# Side-chain substitutions in a nanobody against a DUF5611 protein

The starting design was a 115-residue nanobody (VHH) directed at a DUF5611 domain-containing protein from Euryarchaeota, and it could not be placed on that target with any certainty. All structures and binding effects described here were predicted by computation, and none was measured.

Target sequence: MKVSKAFYPTSCKHILGDSISEYKFKRGFKPETERIKNVLEEVFQVEPQNDGDKLVIQYGAIKELKAWVENKKLFVETRSDLSVKDQDVILDTNKKFRDFLEEATGYTAKERLKMAKKEVSGEEK

Starting nanobody: QLQLVESGGGLVQAGGSMRLSCAASRNIYMFSMGWHRQAPGKQRELVAKIRVRKTDYADSVKGRFTISRDNTKNTVYLQMNSLKVEDTAVYYCAAESKSRGEYYWGQGTQVTVSS

Predicted structure:
Amino acid sequence: MKVSKAFYPTSCKHILGDSISEYKFKRGFKPETERIKNVLEEVFQVEPQNDGDKLVIQYGAIKELKAWVENKKLFVETRSDLSVKDQDVILDTNKKFRDFLEEATGYTAKERLKMAKKEVSGEEK
Amino acid sequence: QLQLVESGGGLVQAGGSMRLSCAASRNIYMFSMGWHRQAPGKQRELVAKIRVRKTDYADSVKGRFTISRDNTKNTVYLQMNSLKVEDTAVYYCAAESKSRGEYYWGQGTQVTVSS
Repeated sequence: MKVSKAFYPTSCKHILGDSISEYKFKRGFKPETERIKNVLEEVFQVEPQNDGDKLVIQYGAIKELKAWVENKKLFVETRSDLSVKDQDVILDTNKKFRDFLEEATGYTAKERLKMAKKEVSGEEK
Repeated sequence: QLQLVESGGGLVQAGGSMRLSCAASRNIYMFSMGWHRQAPGKQRELVAKIRVRKTDYADSVKGRFTISRDNTKNTVYLQMNSLKVEDTAVYYCAAESKSRGEYYWGQGTQVTVSS
């Protein structure tokens, strides 16, 4: 299992291939599994399954999304359903995934991209 | 800041049918929508709840009541068939987002079932 940043910037409109990404929580967004479960349910309109401490859903072009909280960060693992060719389904899936990250972490895609650029280039702090 | 307005209540004879509507002032996509009722001298109880994929009903109304939603009209419906005198209550529309900690209620509409 790779625990790393996504291969591509978070502003990408397409679901990345199989990957594990970690995300910080904005102040006021508690790193609690039950809250993440509620966000998944409300954004994707599905009931998450449990796989140990991880929450699991399927939606649109995502064959499997696993989400869990560890060390006060959100971890998300995705597996794409490459058989999905319908562009409307793909676009809807990508929008829902961005909505999920924003609701869960409190950061927009733009803010996450800015944070990622800082981490790559900034050695000052 | 979400307003809910119920309509469609009134007087109906036992065995009759009635449809309640709940108009929401904004997009209800992320909300779990529901109907609750409160009879005189009783606690408010959940009657029906709807998410995009799932509906839930109180045992006392299963098979008789149907909840549905039209997201394009931001409206939720409660179709009530085979009404009984014990269905007499004020019916309230509710919207819930647990992730946002948001809960909204309408003012209610009276349903009176006469024998």

Residues are numbered sequentially along each chain, without an antibody numbering scheme. Each step modified the best nanobody so far, called the parent, and was compared with it.

## The CDR1 and CDR2 loops

Step 1 combined M30R in CDR1 with V52L in CDR2, at positions where no contacts could yet be assigned. The predicted effect was large and positive, and this variant became the parent. R30 lay against target E42 and formed a salt bridge with E103, while L52 rested on target E41, Q45 and E47. Charge complementarity and a larger packing surface probably helped, although their shares could not be separated.

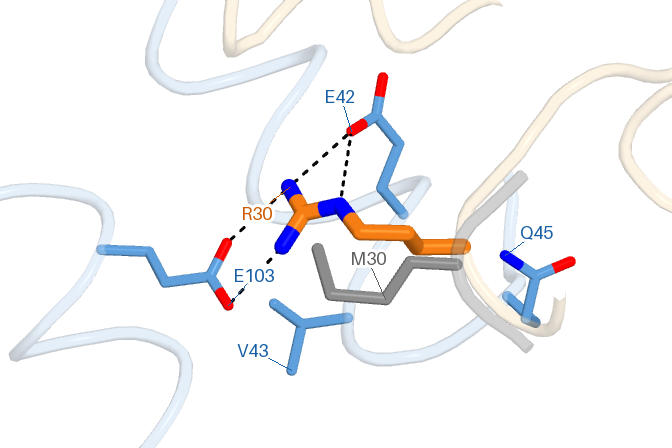
M30R with target E42, V43, Q45 and E103, showing the old side chain in gray, the new one in orange and target residues in blue. In every panel, a dashed line is a polar contact in that particular model; the text goes by what most predictions agree on, which may be fewer bonds.

In step 2, L52K replaced that leucine, and K98R replaced a CDR3 lysine that touched target N38 and hydrogen-bonded through its backbone to E42. By the model, the variant was far less likely to bind. It had no reliable placement, suggesting that extra positive charge was not automatically useful near this acidic surface.

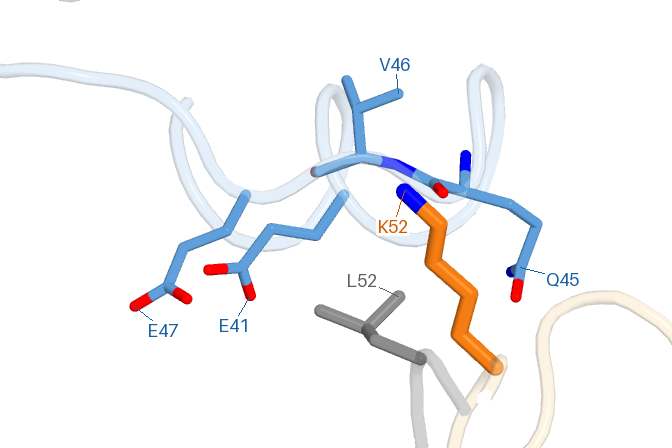
L52K laid onto the parent's pose, with target E41, Q45, V46 and E47.

Step 3 paired Y29W with L52Y. Binder Y29 had leaned on target Q45 and K96, with hydrogen bonds to the V43 backbone and, through its own backbone, to Q45; L52 had covered target E41, Q45 and E47. The pair underperformed badly in silico. W29 preserved the tyrosine's contacts, whereas Y52 gained a backbone hydrogen bond to target Q45 but left E41, and binder K98 lost target N38. The bulkier rings may have shifted the loops.

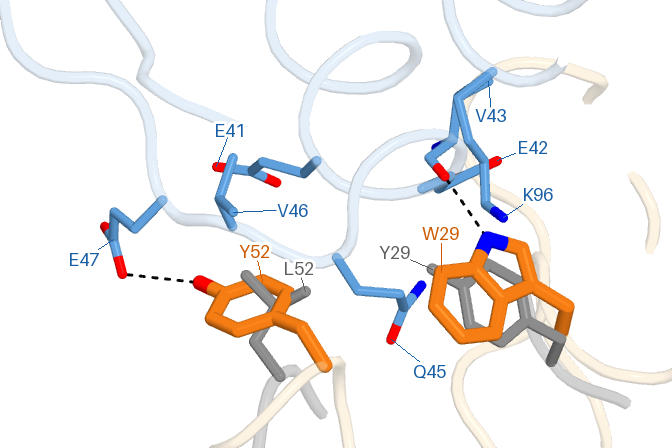
Y29W and L52Y with target E41, V43, Q45, E47 and K96.

## CDR3 and its neighboring loops

Step 4 introduced Y29H, at the tyrosine contacting target V43, Q45 and K96, and S97N, at a serine hydrogen-bonded to target E42. The result was a much poorer predicted binder. No dependable complex emerged, so the loss could not be traced to either substitution.

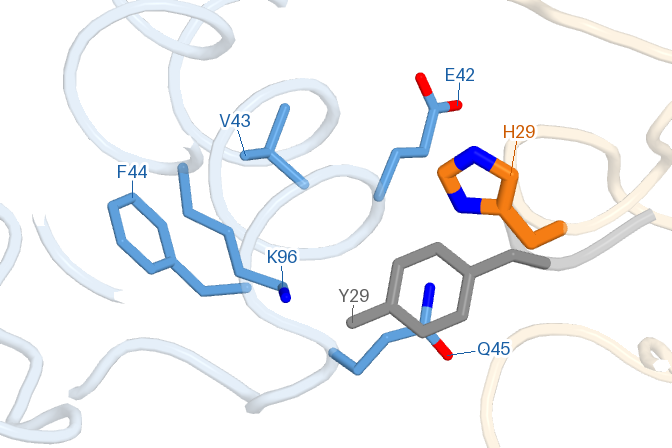
Y29H beside target V43, F44, Q45 and K96.

L52H and K98N made up step 5, altering the leucine on target E41, Q45 and E47 and the lysine at target N38 and E42. The modelled interaction became much weaker, and the nanobody's position was uncertain. A flat, polar histidine may have been a poor substitute for leucine's aliphatic surface, though N98 could also have contributed.

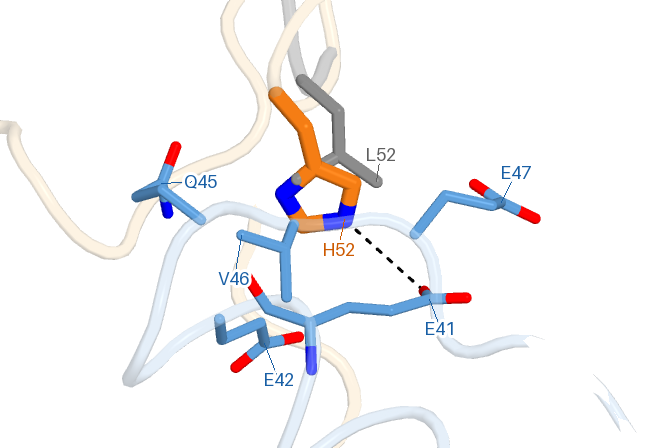
L52H beside target E41, Q45, V46 and E47.

Step 6 changed the same leucine with L52T and added R100Q, at an arginine salt-bridged to target E103. The predicted effect was strongly negative, with no well-defined binding orientation. Threonine has less reach than leucine and glutamine lacks arginine's charge, so both packing and electrostatic attraction may have suffered.

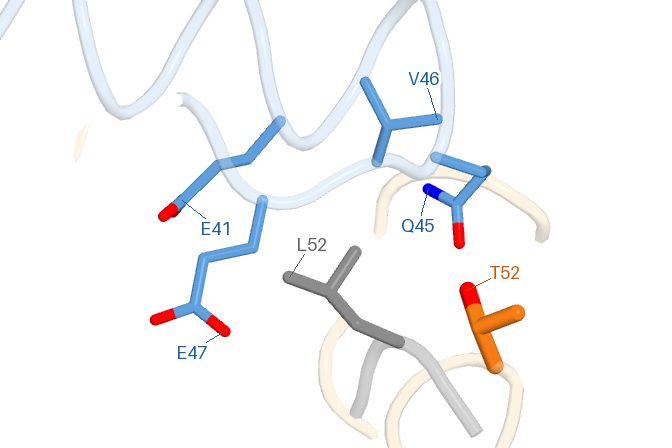
L52T superimposed on the parent's pose, with target E41, Q45, V46 and E47.

In step 7, R30M restored the original methionine where arginine had contacted target E42 and E103, and R51K replaced a CDR2 arginine paired with target E41. This variant greatly underperformed the parent in silico, and its contacts could not be assigned. Removing the charge at position 30 was a plausible cause, but lysine's shorter reach may also have mattered.

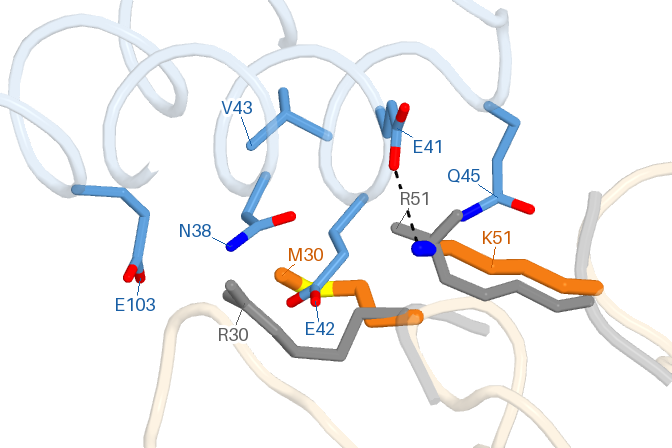
R30M and R51K with target N38, E41, E42 and E103.

Step 8 made the single substitution S97R, at the serine hydrogen-bonded to target E42. The modelled interaction got stronger, and R97 was carried forward. The arginine formed salt bridges with target E42 and E103, and binder R30 gained packing against target D99. A long, positive side chain apparently suited this position because it could span glutamates that serine was too short to link.

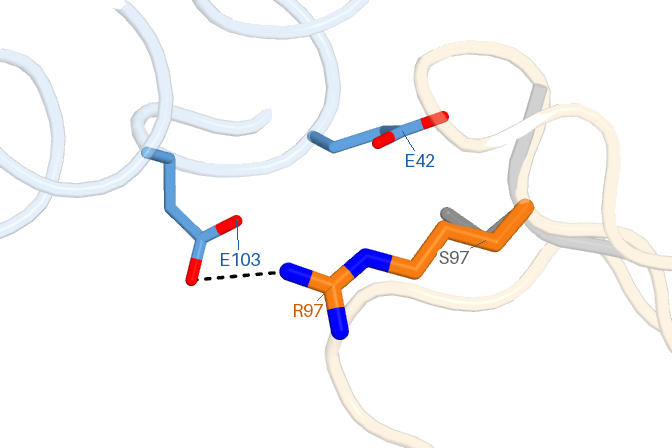
S97R with target E42 and E103.

## Loop residues around the acidic patch

Step 9 combined Y29F, at the tyrosine touching target V43, Q45 and K96, with L52R, at the leucine lying on target E41, Q45 and E47. The model rated the variant far less likely to bind and found no convincing placement. As in step 2, a positive residue at position 52 accompanied a large loss, although neither step tested it alone.

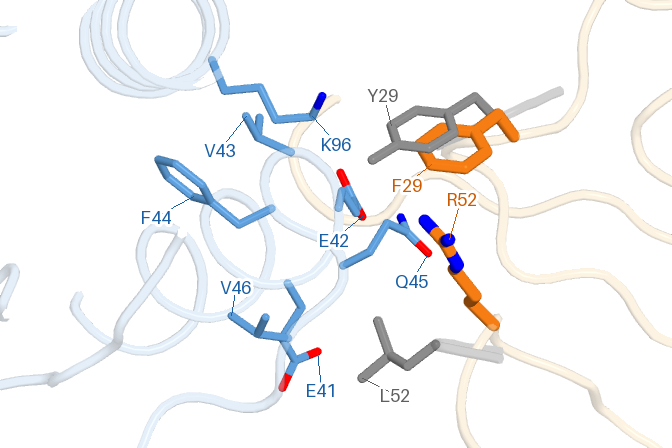
L52R and Y29F with target E41, V43, Q45 and K96.

Step 10 introduced R30G and R100Y. Binder R30 had rested on target E42 and D99 and formed salt bridges with D99 and E103, close to the like-charged target K95; R100 had also paired with target E103. The predicted effect was large and negative. The complex was no longer well defined, probably because neither replacement could complement the target's carboxylates.

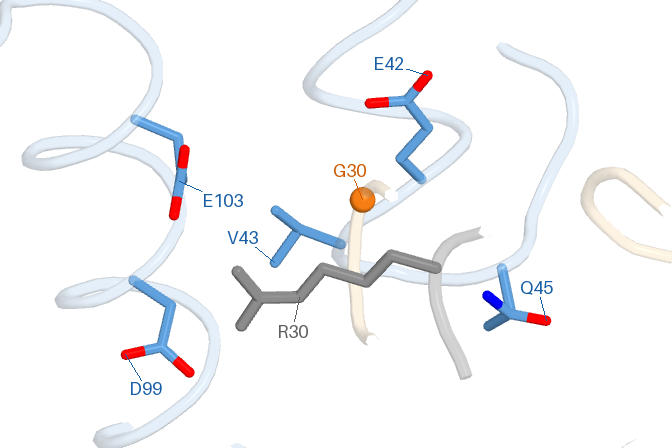
R30G with target E42, V43, D99 and E103.

In step 11, R53G removed a CDR2 side chain hydrogen-bonded to the backbone of target Q45, and K98N replaced the lysine at target N38 and E42. The variant was a poorer predicted binder. N98 retained the lysine's contacts, while G53 made no lasting contact. The missing hydrogen bond, reduced positive charge or a more flexible loop could each have been responsible.

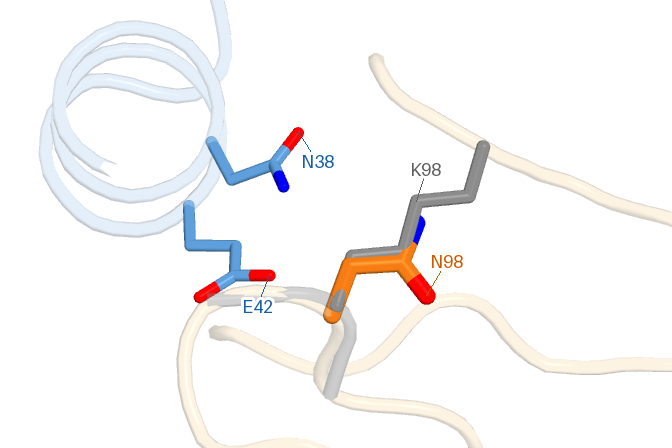
K98N with target N38 and E42.

Step 12 altered adjacent CDR1 residues with Y29H and R30N. The tyrosine had engaged target V43, Q45 and K96, and the arginine target E42, D99 and E103. The modelled interaction weakened sharply. H29 kept only its backbone hydrogen bond to target Q45, and N30 only its packing on target E42. Loss of the arginine's salt bridges, together with thinner packing, was the likely explanation.

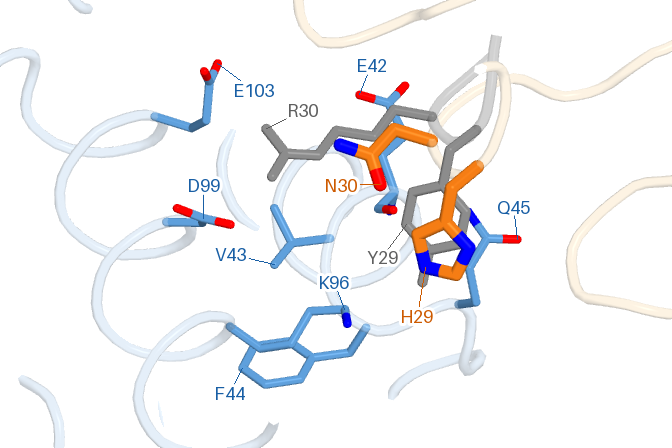
R30N and Y29H with target E42, Q45, K96, D99 and E103.

## The target segment from E41 to E47

Step 13 tested R51L alone, at the arginine salt-bridged to target E41. Binding became far less likely, by the model. L51 had no persistent contact with the target. Because nothing else was substituted, this step isolated the importance of R51, which probably lay in its charge and reach.

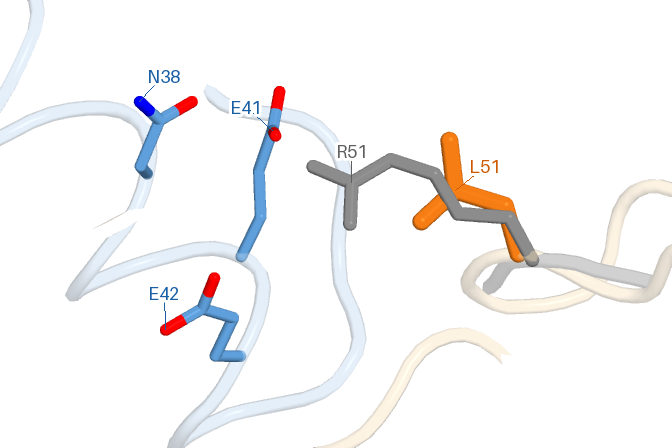
R51L with target N38, E41 and E42.

Step 14 applied R51H and L52H to the arginine paired with target E41 and the leucine touching target E41, Q45 and E47. In silico, the variant underperformed by a wide margin and could not be positioned reliably. Histidine is shorter than arginine, mostly uncharged at neutral pH and more polar than leucine, so it probably filled neither role.

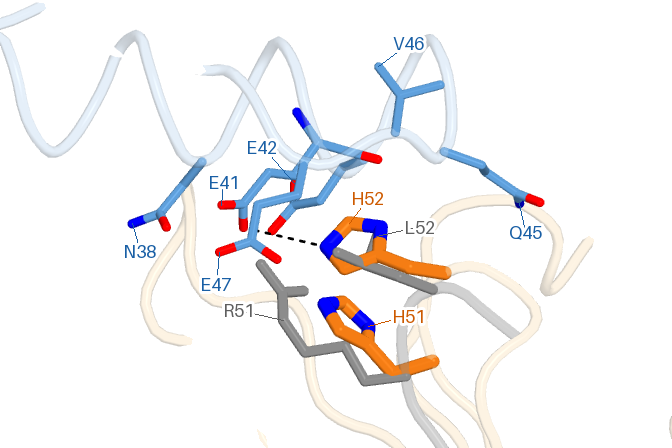
L52H and R51H with target E41, E42, Q45 and E47.

The same residues, with the same contacts, were changed in step 15 by R51K and L52F. The predicted effect was negative. K51 maintained the salt bridge to target E41, while F52 lay against target E41, E42 and Q45 but no longer E47. Retaining a positive charge beside a hydrophobic residue may explain why the loss was smaller than in step 14.

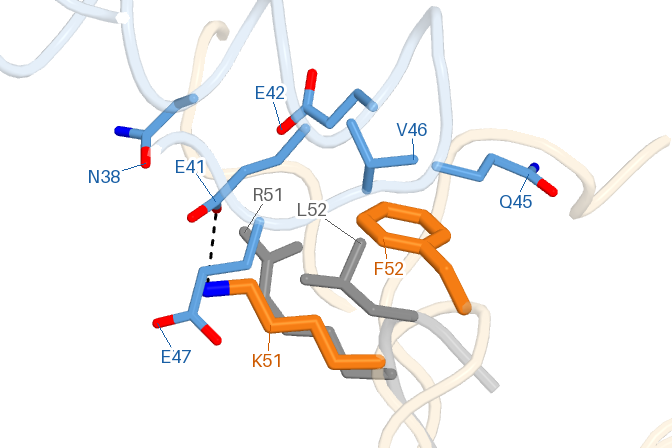
L52F and R51K with target E41, E42, Q45 and E47.

Step 16 joined Y29I, at the tyrosine contacting target V43, Q45 and K96, with Y103T, at a binder CDR3 residue that had no stable target contact. The variant outperformed the parent in silico and replaced it. I29 kept the packing and backbone hydrogen bond with target Q45, and T103 still made no lasting contact. Binder R30 gained packing on target V43 but lost its salt bridge to E103. Binder R51 settled against target E41 and added a salt bridge to E42, while L52 left target E47. A smaller residue at position 29 may have let the loops reseat, although an indirect effect of T103 could not be excluded.

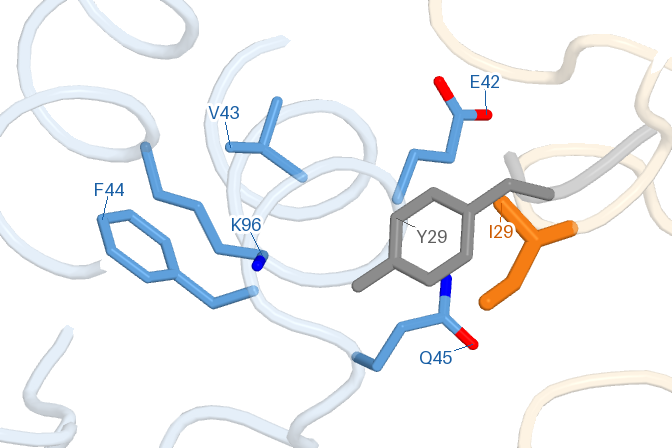
Y29I with target E42, V43, Q45 and K96.

Step 17 introduced R30Y and R51F. Binder R30 had touched target E42 and V43 and paired with D99, while R51 had formed salt bridges with target E41 and E42. The modelled interaction became far weaker. Y30 still lay on target E42, and F51 on target E41 and E42, but the salt bridges were gone. Aromatic packing apparently could not replace charge pairing here.

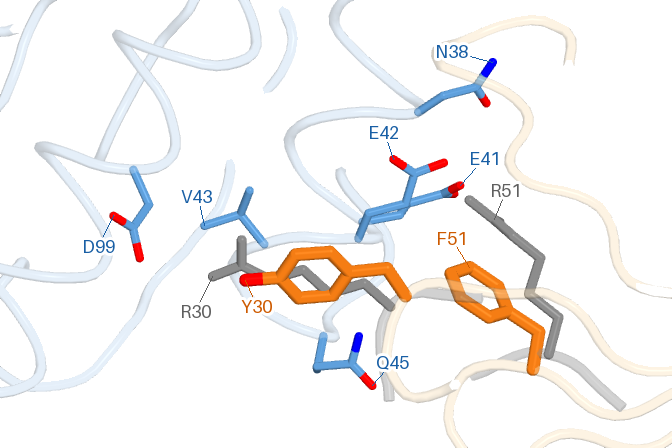
R30Y and R51F with target E41, E42, V43 and D99.

## The assembled interface

The best design came from step 16 and carried Y29I, M30R, V52L, S97R and Y103T. It was a far better predicted binder than the starting nanobody, with a confidently modelled interface.

Final nanobody: QLQLVESGGGLVQAGGSMRLSCAASRNIIRFSMGWHRQAPGKQRELVAKIRLRKTDYADSVKGRFTISRDNTKNTVYLQMNSLKVEDTAVYYCAAERKSRGETYWGQGTQVTVSS

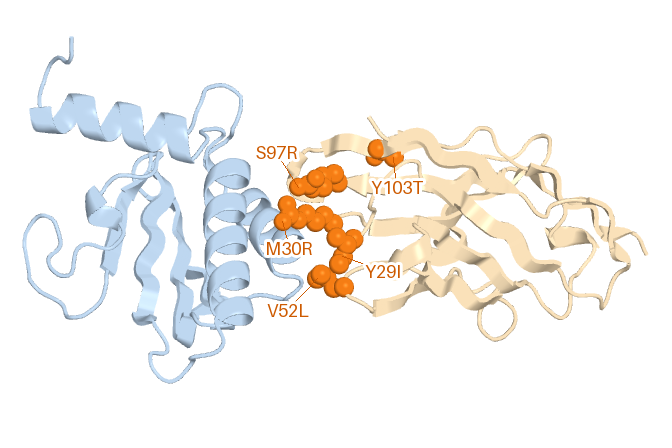
The whole final complex, with the target in pale blue, the binder in pale orange and side chains that differ from the start as orange spheres.

The predictions favored long, positive side chains facing the target's acidic helical surface. Binder R30 paired with target D99, R51 with target E41 and E42, R97 with target E42 and E103, and R100 with target E103. The evidence was clearest for arginine at positions 51 and 97, each tested by a single substitution. Binder K54 paired with E47 in the adjoining target loop but was never varied.

Beside these charges, the predictions favored medium-sized aliphatic residues, with I29 against target Q45 and L52 against target E41 and Q45. Binder K98 and the unvaried S99 completed the interface by resting on target N38 and hydrogen-bonding to E42, with S99 also touching target V39.

The model disfavored variants that exchanged interface arginines for neutral residues, even aromatic ones that preserved packing. It also disfavored every variant with a charged, polar or aromatic residue at position 52, although each carried a second substitution. Positive charge therefore appeared useful at particular positions within reach of target carboxylates, with compact hydrophobic packing kept alongside it.